Q: What is the target?

A: A bacterial protein from Acetobacteraceae containing a CdiA-CT RNase A domain.

Q: Here is the target sequence: MLKHVDPTEEYIERRFTKEKRPVVSFFTSKEEGERAIHKVLRDNASKIDTWLKNAANGSSVYVEGYSSGKGAVVIENANRQRKAARRIQVTIVKKEYNGMIYYVQTVKLYQ

And the starting nanobody: ELQLVESGGGLVQAGGSLTVSCAASGFTDRTLAMGWSRQAPGKERELVAYITIGGYKRYEDTVKGRFTISRDNAKNTLYLQMNSLKPEDTAMYYCARSDYTLGKFDYWGQGTQVTVSG

Here is the predicted structure of the unmutated complex.
Amino acid sequence: MLKHVDPTEEYIERRFTKEKRPVVSFFTSKEEGERAIHKVLRDNASKIDTWLKNAANGSSVYVEGYSSGKGAVVIENANRQRKAARRIQVTIVKKEYNGMIYYVQTVKLYQ
Amino acid sequence: ELQLVESGGGLVQAGGSLTVSCAASGFTDRTLAMGWSRQAPGKERELVAYITIGGYKRYEDTVKGRFTISRDNAKNTLYLQMNSLKPEDTAMYYCARSDYTLGKFDYWGQGTQVTVSG
């Protein structure tokens, strides 16, 4: 997640040309990205608490939310147009060990 | 800037009670859980209890039923009420924060010493 904040044009081009990715998505600022992810987790706090109570370590769950589209971008390889990413899916993995509770495994951004 | 300041530690006899407090400043929106850890001399730091932003509480087995974690959101203060204290509860107690990024307690205060005699 953090490694996809405001990437350089060179990085984006490598994703398309060398890695042959069909889509590149990212947050344009660390602060906006962290705020968006935190809001999704906070808005789903009840679901996450129920999951924490019942799930085994190593289990995963995802939660979803909307963002304003500010600070989150999706680019398709086919047209190279920057579009707002307004939907956010956050996958978390339970890991109660040595000061951990769960961690964010992936963040997916959609139009 | 984020600051966590623990207080309320001290010397107490076995069987006694003590409440430690943690005043938090400079952070609000990024916290997903707060907790208490402790470290006794020669031992690794261990998580004692945590409370999520949704209110779910969890305790280490050795303190369950004796310790109570609570939070006053209006004062940005975290509490740990410790009852039926035992000599093995002697440790430096640290307030901690977990944010979304790592899902682990990654920001710690200076600690407050709890010493249980007898």

Where do they meet?

A: On target helices spanning Glu31 to Lys53, and a loop and strand spanning Glu96 to Val104, with each chain numbered sequentially. All structures and effects on binding are computed, with no experimental test.

Q: The binder's CDR2 Thr52 hydrogen-bonds to target Asp49. Does Thr52→Lys bind less well than the start?

A: Yes, far less well, by prediction. No reliable pose emerges; lysine may be too long to replace that short hydrogen bond.

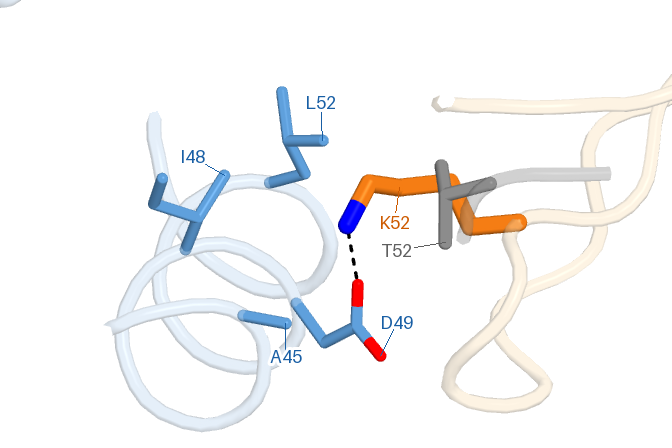
Thr52→Lys, old side chain gray and new orange, with target Ala45, Ile48, Asp49 and Leu52 in blue. Here and below, any dashes link polar atoms that lie close in one sampled model; the discussion ignores those that don't recur across predictions.

Q: CDR2's Gly54 grazes target Ala45 and Asp49. How does Gly54→Pro change binding?

A: It sharply erodes predicted binding, leaving no convincing pose. This spot may need glycine's small size or backbone freedom.

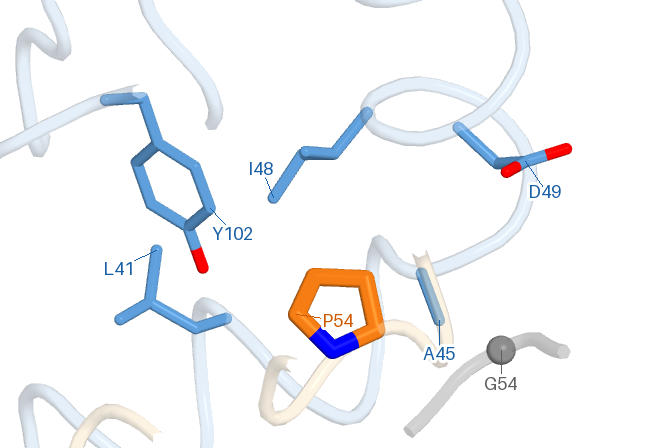
Gly54→Pro near target Ala45 and Asp49.

Q: CDR3's Lys104 rests against target Met100. Would you expect Lys104→Gly to help?

A: No, it should hinder engagement. Glycine only brushes target Gly99 and Met100, presumably missing the packing from lysine's long carbon chain.

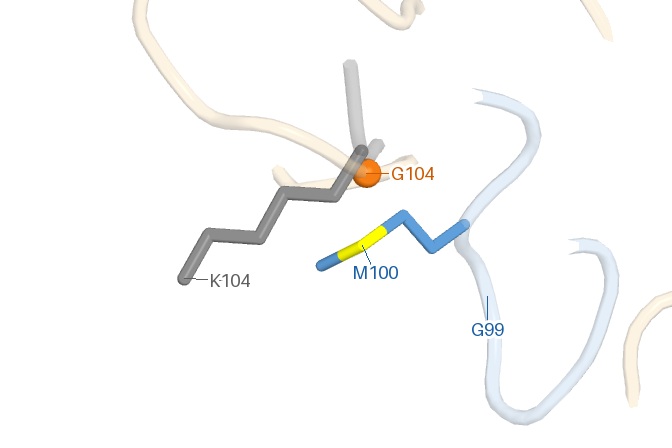
Lys104→Gly with target Gly99 and Met100.

Q: CDR2's Tyr56 lies against target Asp49, Leu52 and Lys53, with a backbone hydrogen bond to Asp49. What do you predict for Tyr56→Trp?

A: Probably no change in engagement. Tryptophan keeps those contacts, suggesting another aromatic ring serves equally. The start remains the current lead.

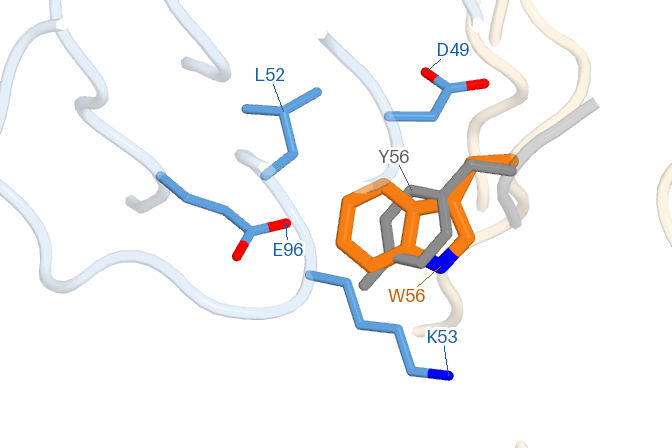
Tyr56→Trp with target Asp49, Leu52 and Lys53.

Q: CDR3's Leu102 scarcely reaches target Met100. Does Leu102→Thr hold the target more firmly?

A: Yes, more firmly in the model, making this the current lead. Threonine only skims target Met100 and Tyr103, while binder Asp29 trades a backbone hydrogen bond for packing on the target helix. A smaller, polar residue may suit this lightly engaged position.

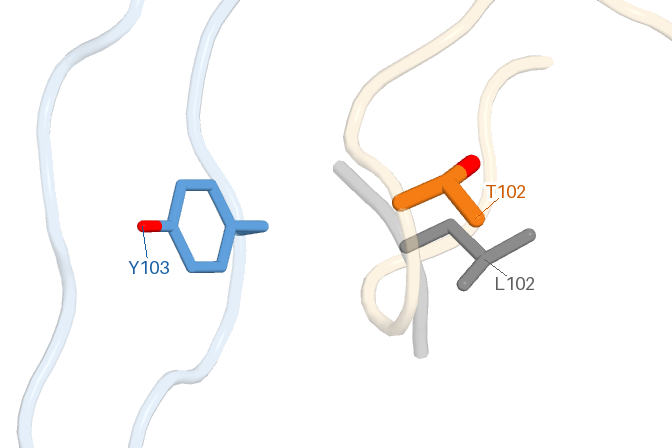
Leu102→Thr beside target Tyr103.

Q: CDR1's Asp29 now meets target Glu34, Arg35 and His38, forming a salt bridge with Arg35. Is Asp29→Arg a better or worse variant to order?

A: Neither; predicted binding is about the same. Arginine still contacts target Glu34 and Arg35, despite sharing the latter's charge, so the bridge seems dispensable.

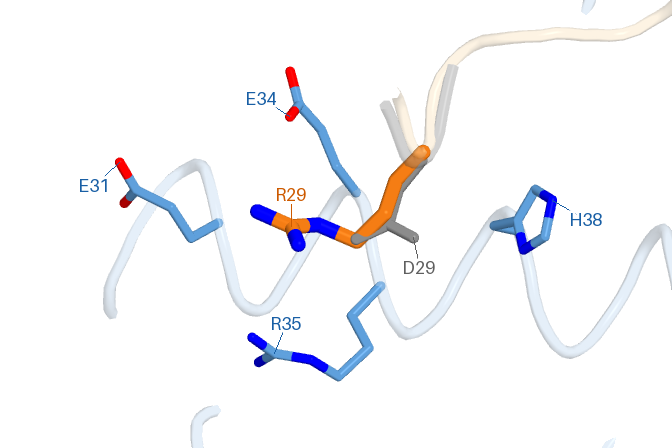
Asp29→Arg with target Glu34, Arg35 and His38.

Q: Back at Lys104, against target Met100, does Lys104→Arg bind less well than the current lead?

A: No, it is predicted to bind just as well. Arginine keeps that packing, probably because it too is long.

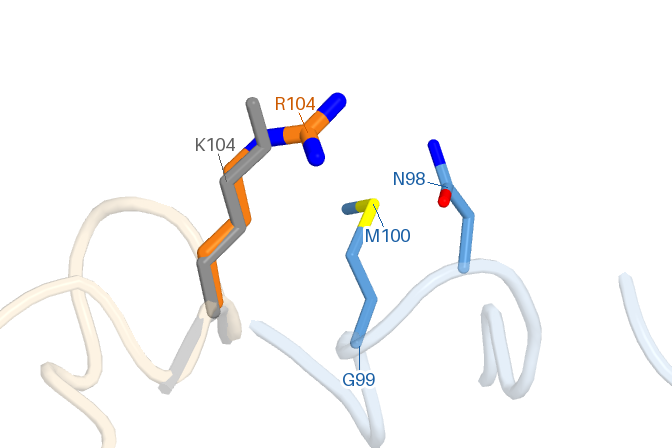
Lys104→Arg with target Asn98, Gly99 and Met100.

Q: Thr102 lightly touches target Met100 and Tyr103. What does Thr102→Met do?

A: It erodes modelled binding. Methionine brushes both, plus target Tyr102, and binder Asp29 loses some helix packing. Like leucine, it may be too large or hydrophobic here.

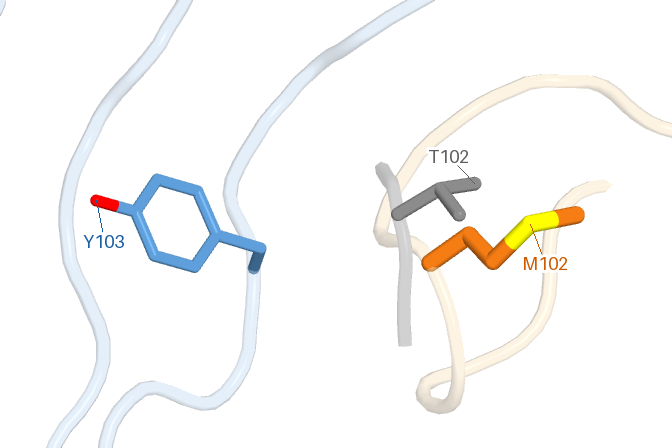
Thr102→Met beside target Tyr103.

Q: Gly54 makes only faint contact with target Ala45 and Asp49. Should Gly54→Tyr help?

A: No, it is expected to hinder engagement severely. There is no dependable pose, plausibly because the ring has no room beside the helix.

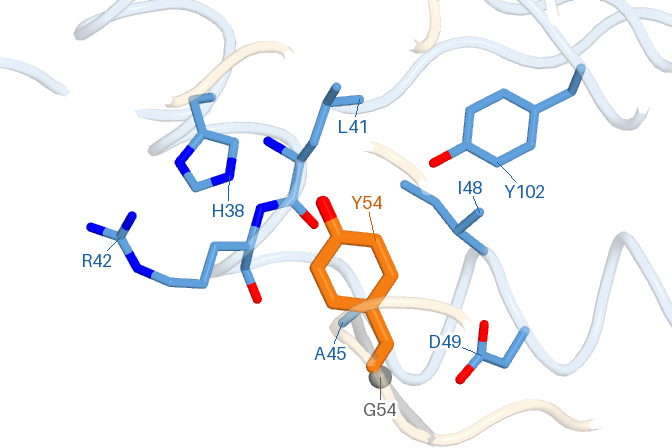
Gly54→Tyr laid onto the earlier design's pose, near target Leu41, Ala45 and Asp49.

Q: CDR2's Tyr50 hydrogen-bonds to target Glu96 and leans on Ile101. What is the forecast for Tyr50→Asn?

A: Probably unchanged engagement. Asparagine loses the bond and hardly reaches target Ile101, though binder Arg58 gains packing against target Glu96, which may compensate.

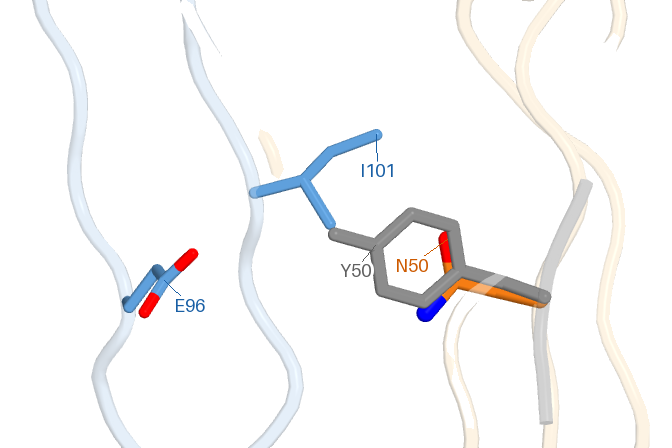
Tyr50→Asn with target Glu96 and Ile101.

Q: CDR1's Leu32 sits against target Ile101 and Tyr102. I'm curious whether Leu32→Trp gives a firmer hold.

A: No, the predicted hold is about as firm. Tryptophan also reaches target Leu52, but the pose shifts, and gains and losses elsewhere may cancel.

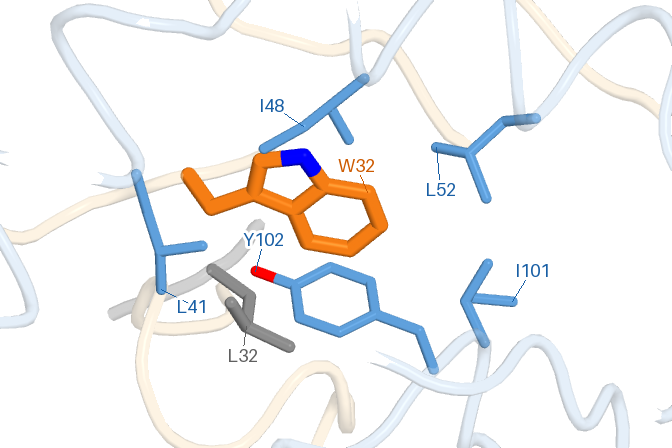
Leu32→Trp with target Leu52, Ile101 and Tyr102.

Q: Tyr50 still has its bond to target Glu96 and its contact with Ile101. Would Tyr50→Phe bind better or worse?

A: Neither, by prediction. The ring stays against target Ile101, and the lost hydrogen bond again appears to matter little.

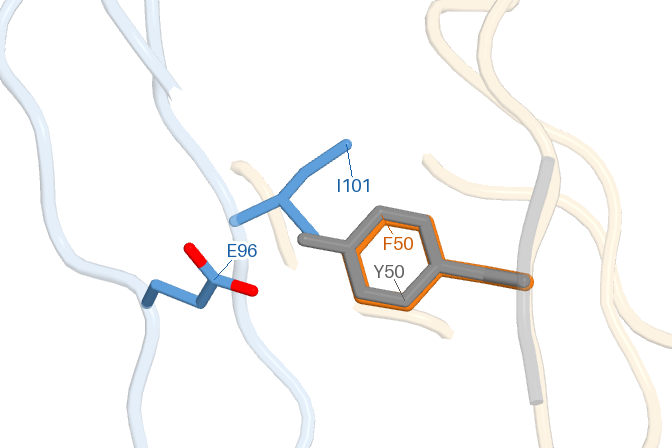
Tyr50→Phe with target Glu96 and Ile101.

Q: Tyr56 covers target Asp49, Leu52 and Lys53. Does Tyr56→Phe weaken binding?

A: No, computed binding holds steady. Phenylalanine preserves the packing and its own backbone hydrogen bond, so the hydroxyl seems unnecessary. The current lead still carries only Leu102→Thr.

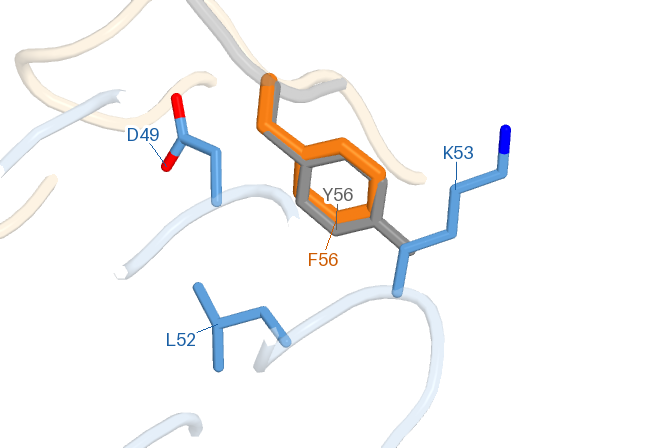
Tyr56→Phe with target Asp49, Leu52 and Lys53.

Q: CDR3's Gly103 hydrogen-bonds to target Ile101, backbone to backbone. How does Gly103→Asp affect binding?

A: It greatly erodes predicted binding. Aspartate forms a salt bridge with target Lys95, but the backbone bond disappears, and binder Tyr100 loses its packing on target Leu41. The charge pair apparently cannot replace that close fit.

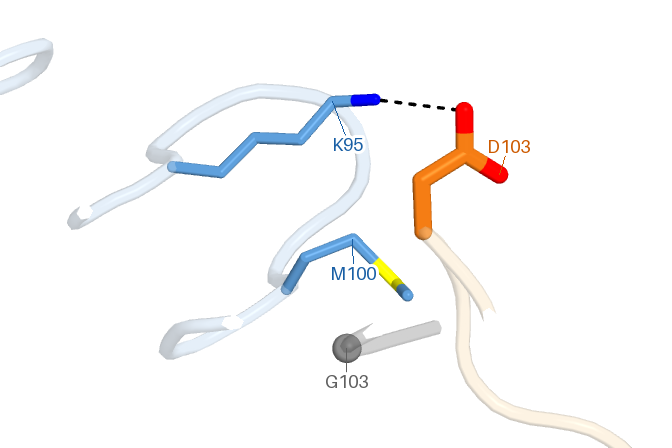
Gly103→Asp with target Lys95 and Met100, the old binder laid onto the new pose.

Q: CDR3's Phe105 presses on target Ile101 and pairs backbones with Gly99. Would Phe105→Ser help?

A: No, weaker engagement is expected. Serine contacts target Gly99 and hydrogen-bonds to its backbone, but the lost hydrophobic contact with Ile101 may cost more.

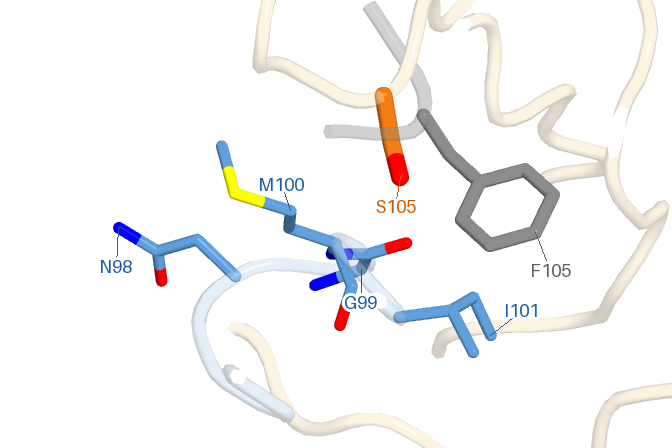
Phe105→Ser with target Gly99, Met100 and Ile101.

Q: CDR3's Ser98 just grazes target Ile101. What do you predict for Ser98→Leu?

A: Probably stronger engagement, and the swap joins Leu102→Thr in the current lead. Leucine nestles against target Ile101 and Tyr102, likely covering hydrophobic surface that serine cannot. CDR1 also rearranges its contacts, making backbone hydrogen bonds to target His38 and Arg42.

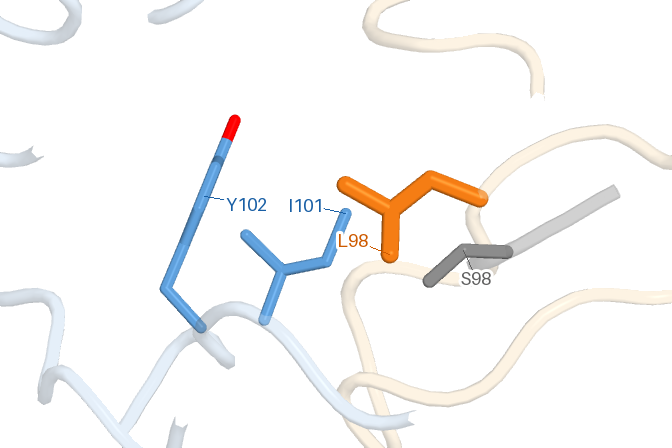
Ser98→Leu with target Ile101 and Tyr102.

Q: Gly103 retains its backbone bond to target Ile101. Does Gly103→Ala leave the target more firmly bound?

A: No, far less firmly in the model. Alanine meets target Met100 and Tyr103 but loses the bond. Even a methyl group seems incompatible with that backbone pairing.

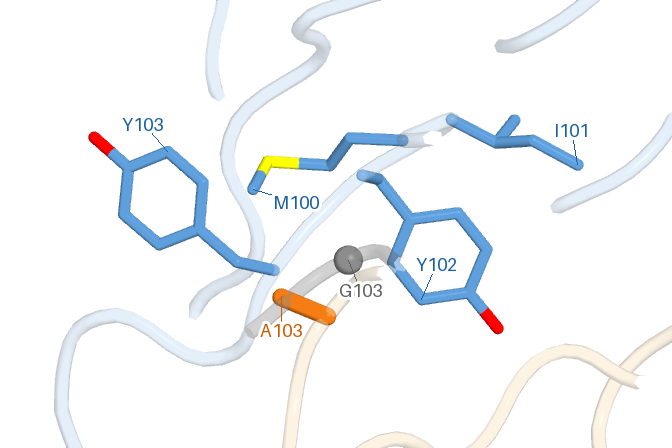
Gly103→Ala with target Met100, Ile101 and Tyr103.

Q: Gly54 skims target Ala45 and Asp49. If I order Gly54→Lys, should I expect better or worse binding?

A: Expect far worse. Lysine contacts target Ser46, Asp49 and Thr50, but in a shifted pose. As with proline and tyrosine, the original fit appears to depend on glycine.

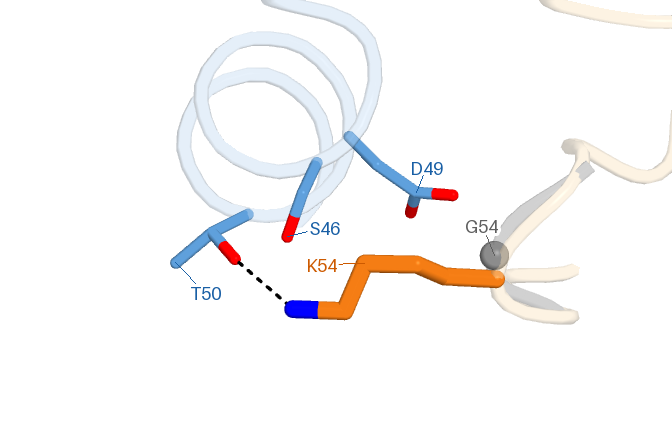
Gly54→Lys with target Ser46, Asp49 and Thr50, the old binder laid onto the new pose.

Q: Tyr56 lies across target Asp49, Leu52 and Lys53. Does the Tyr56→Asp trial give weaker binding?

A: Yes, much weaker, by prediction. The pose shifts, and aspartate keeps only target Lys53. It lacks a broad ring and may be repelled by target Asp49.

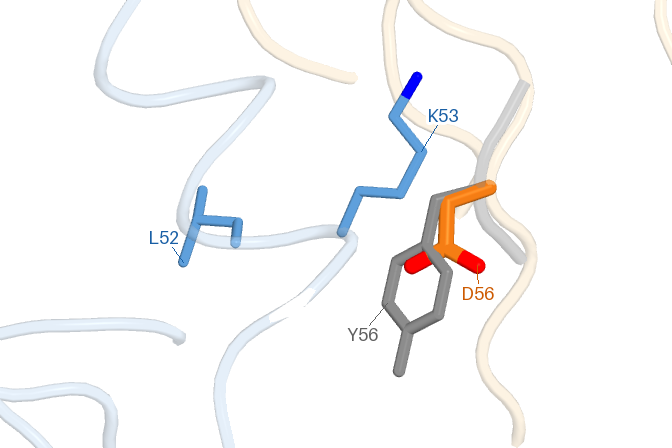
Tyr56→Asp with target Leu52 and Lys53, the old binder laid onto the new pose.

Q: Which design ranks best overall?

A: The one carrying Leu102→Thr and Ser98→Leu. It is predicted to bind far better than the start, with moderate confidence in its interface.

Its sequence is: ELQLVESGGGLVQAGGSLTVSCAASGFTDRTLAMGWSRQAPGKERELVAYITIGGYKRYEDTVKGRFTISRDNAKNTLYLQMNSLKPEDTAMYYCARLDYTTGKFDYWGQGTQVTVSG

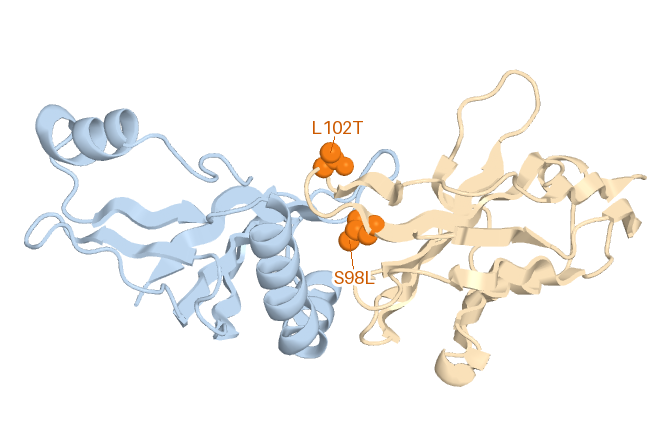
The final complex, target pale blue and binder pale orange, with the binder's changed side chains, Leu98 and Thr102, as orange spheres.

Q: What does this target want from a binder?

A: In CDR3, the predictions favor hydrophobic Leu98 and Phe105 against target Ile101, small polar Thr102, and a long side chain at 104 against target Met100. Binder Tyr100 also spans the target's helix and strand, though no trial probes it. In CDR2, they favor Thr52 bonded to target Asp49 and an aromatic ring at 56. Binder positions 29, 32 and 50 tolerate the swaps tried.

They strongly favor keeping binder Gly54 and Gly103, where the loops approach the target closely. Avoid side chains there, lysine at 52 and aspartate at 56, even when an opposite charge lies nearby on the target.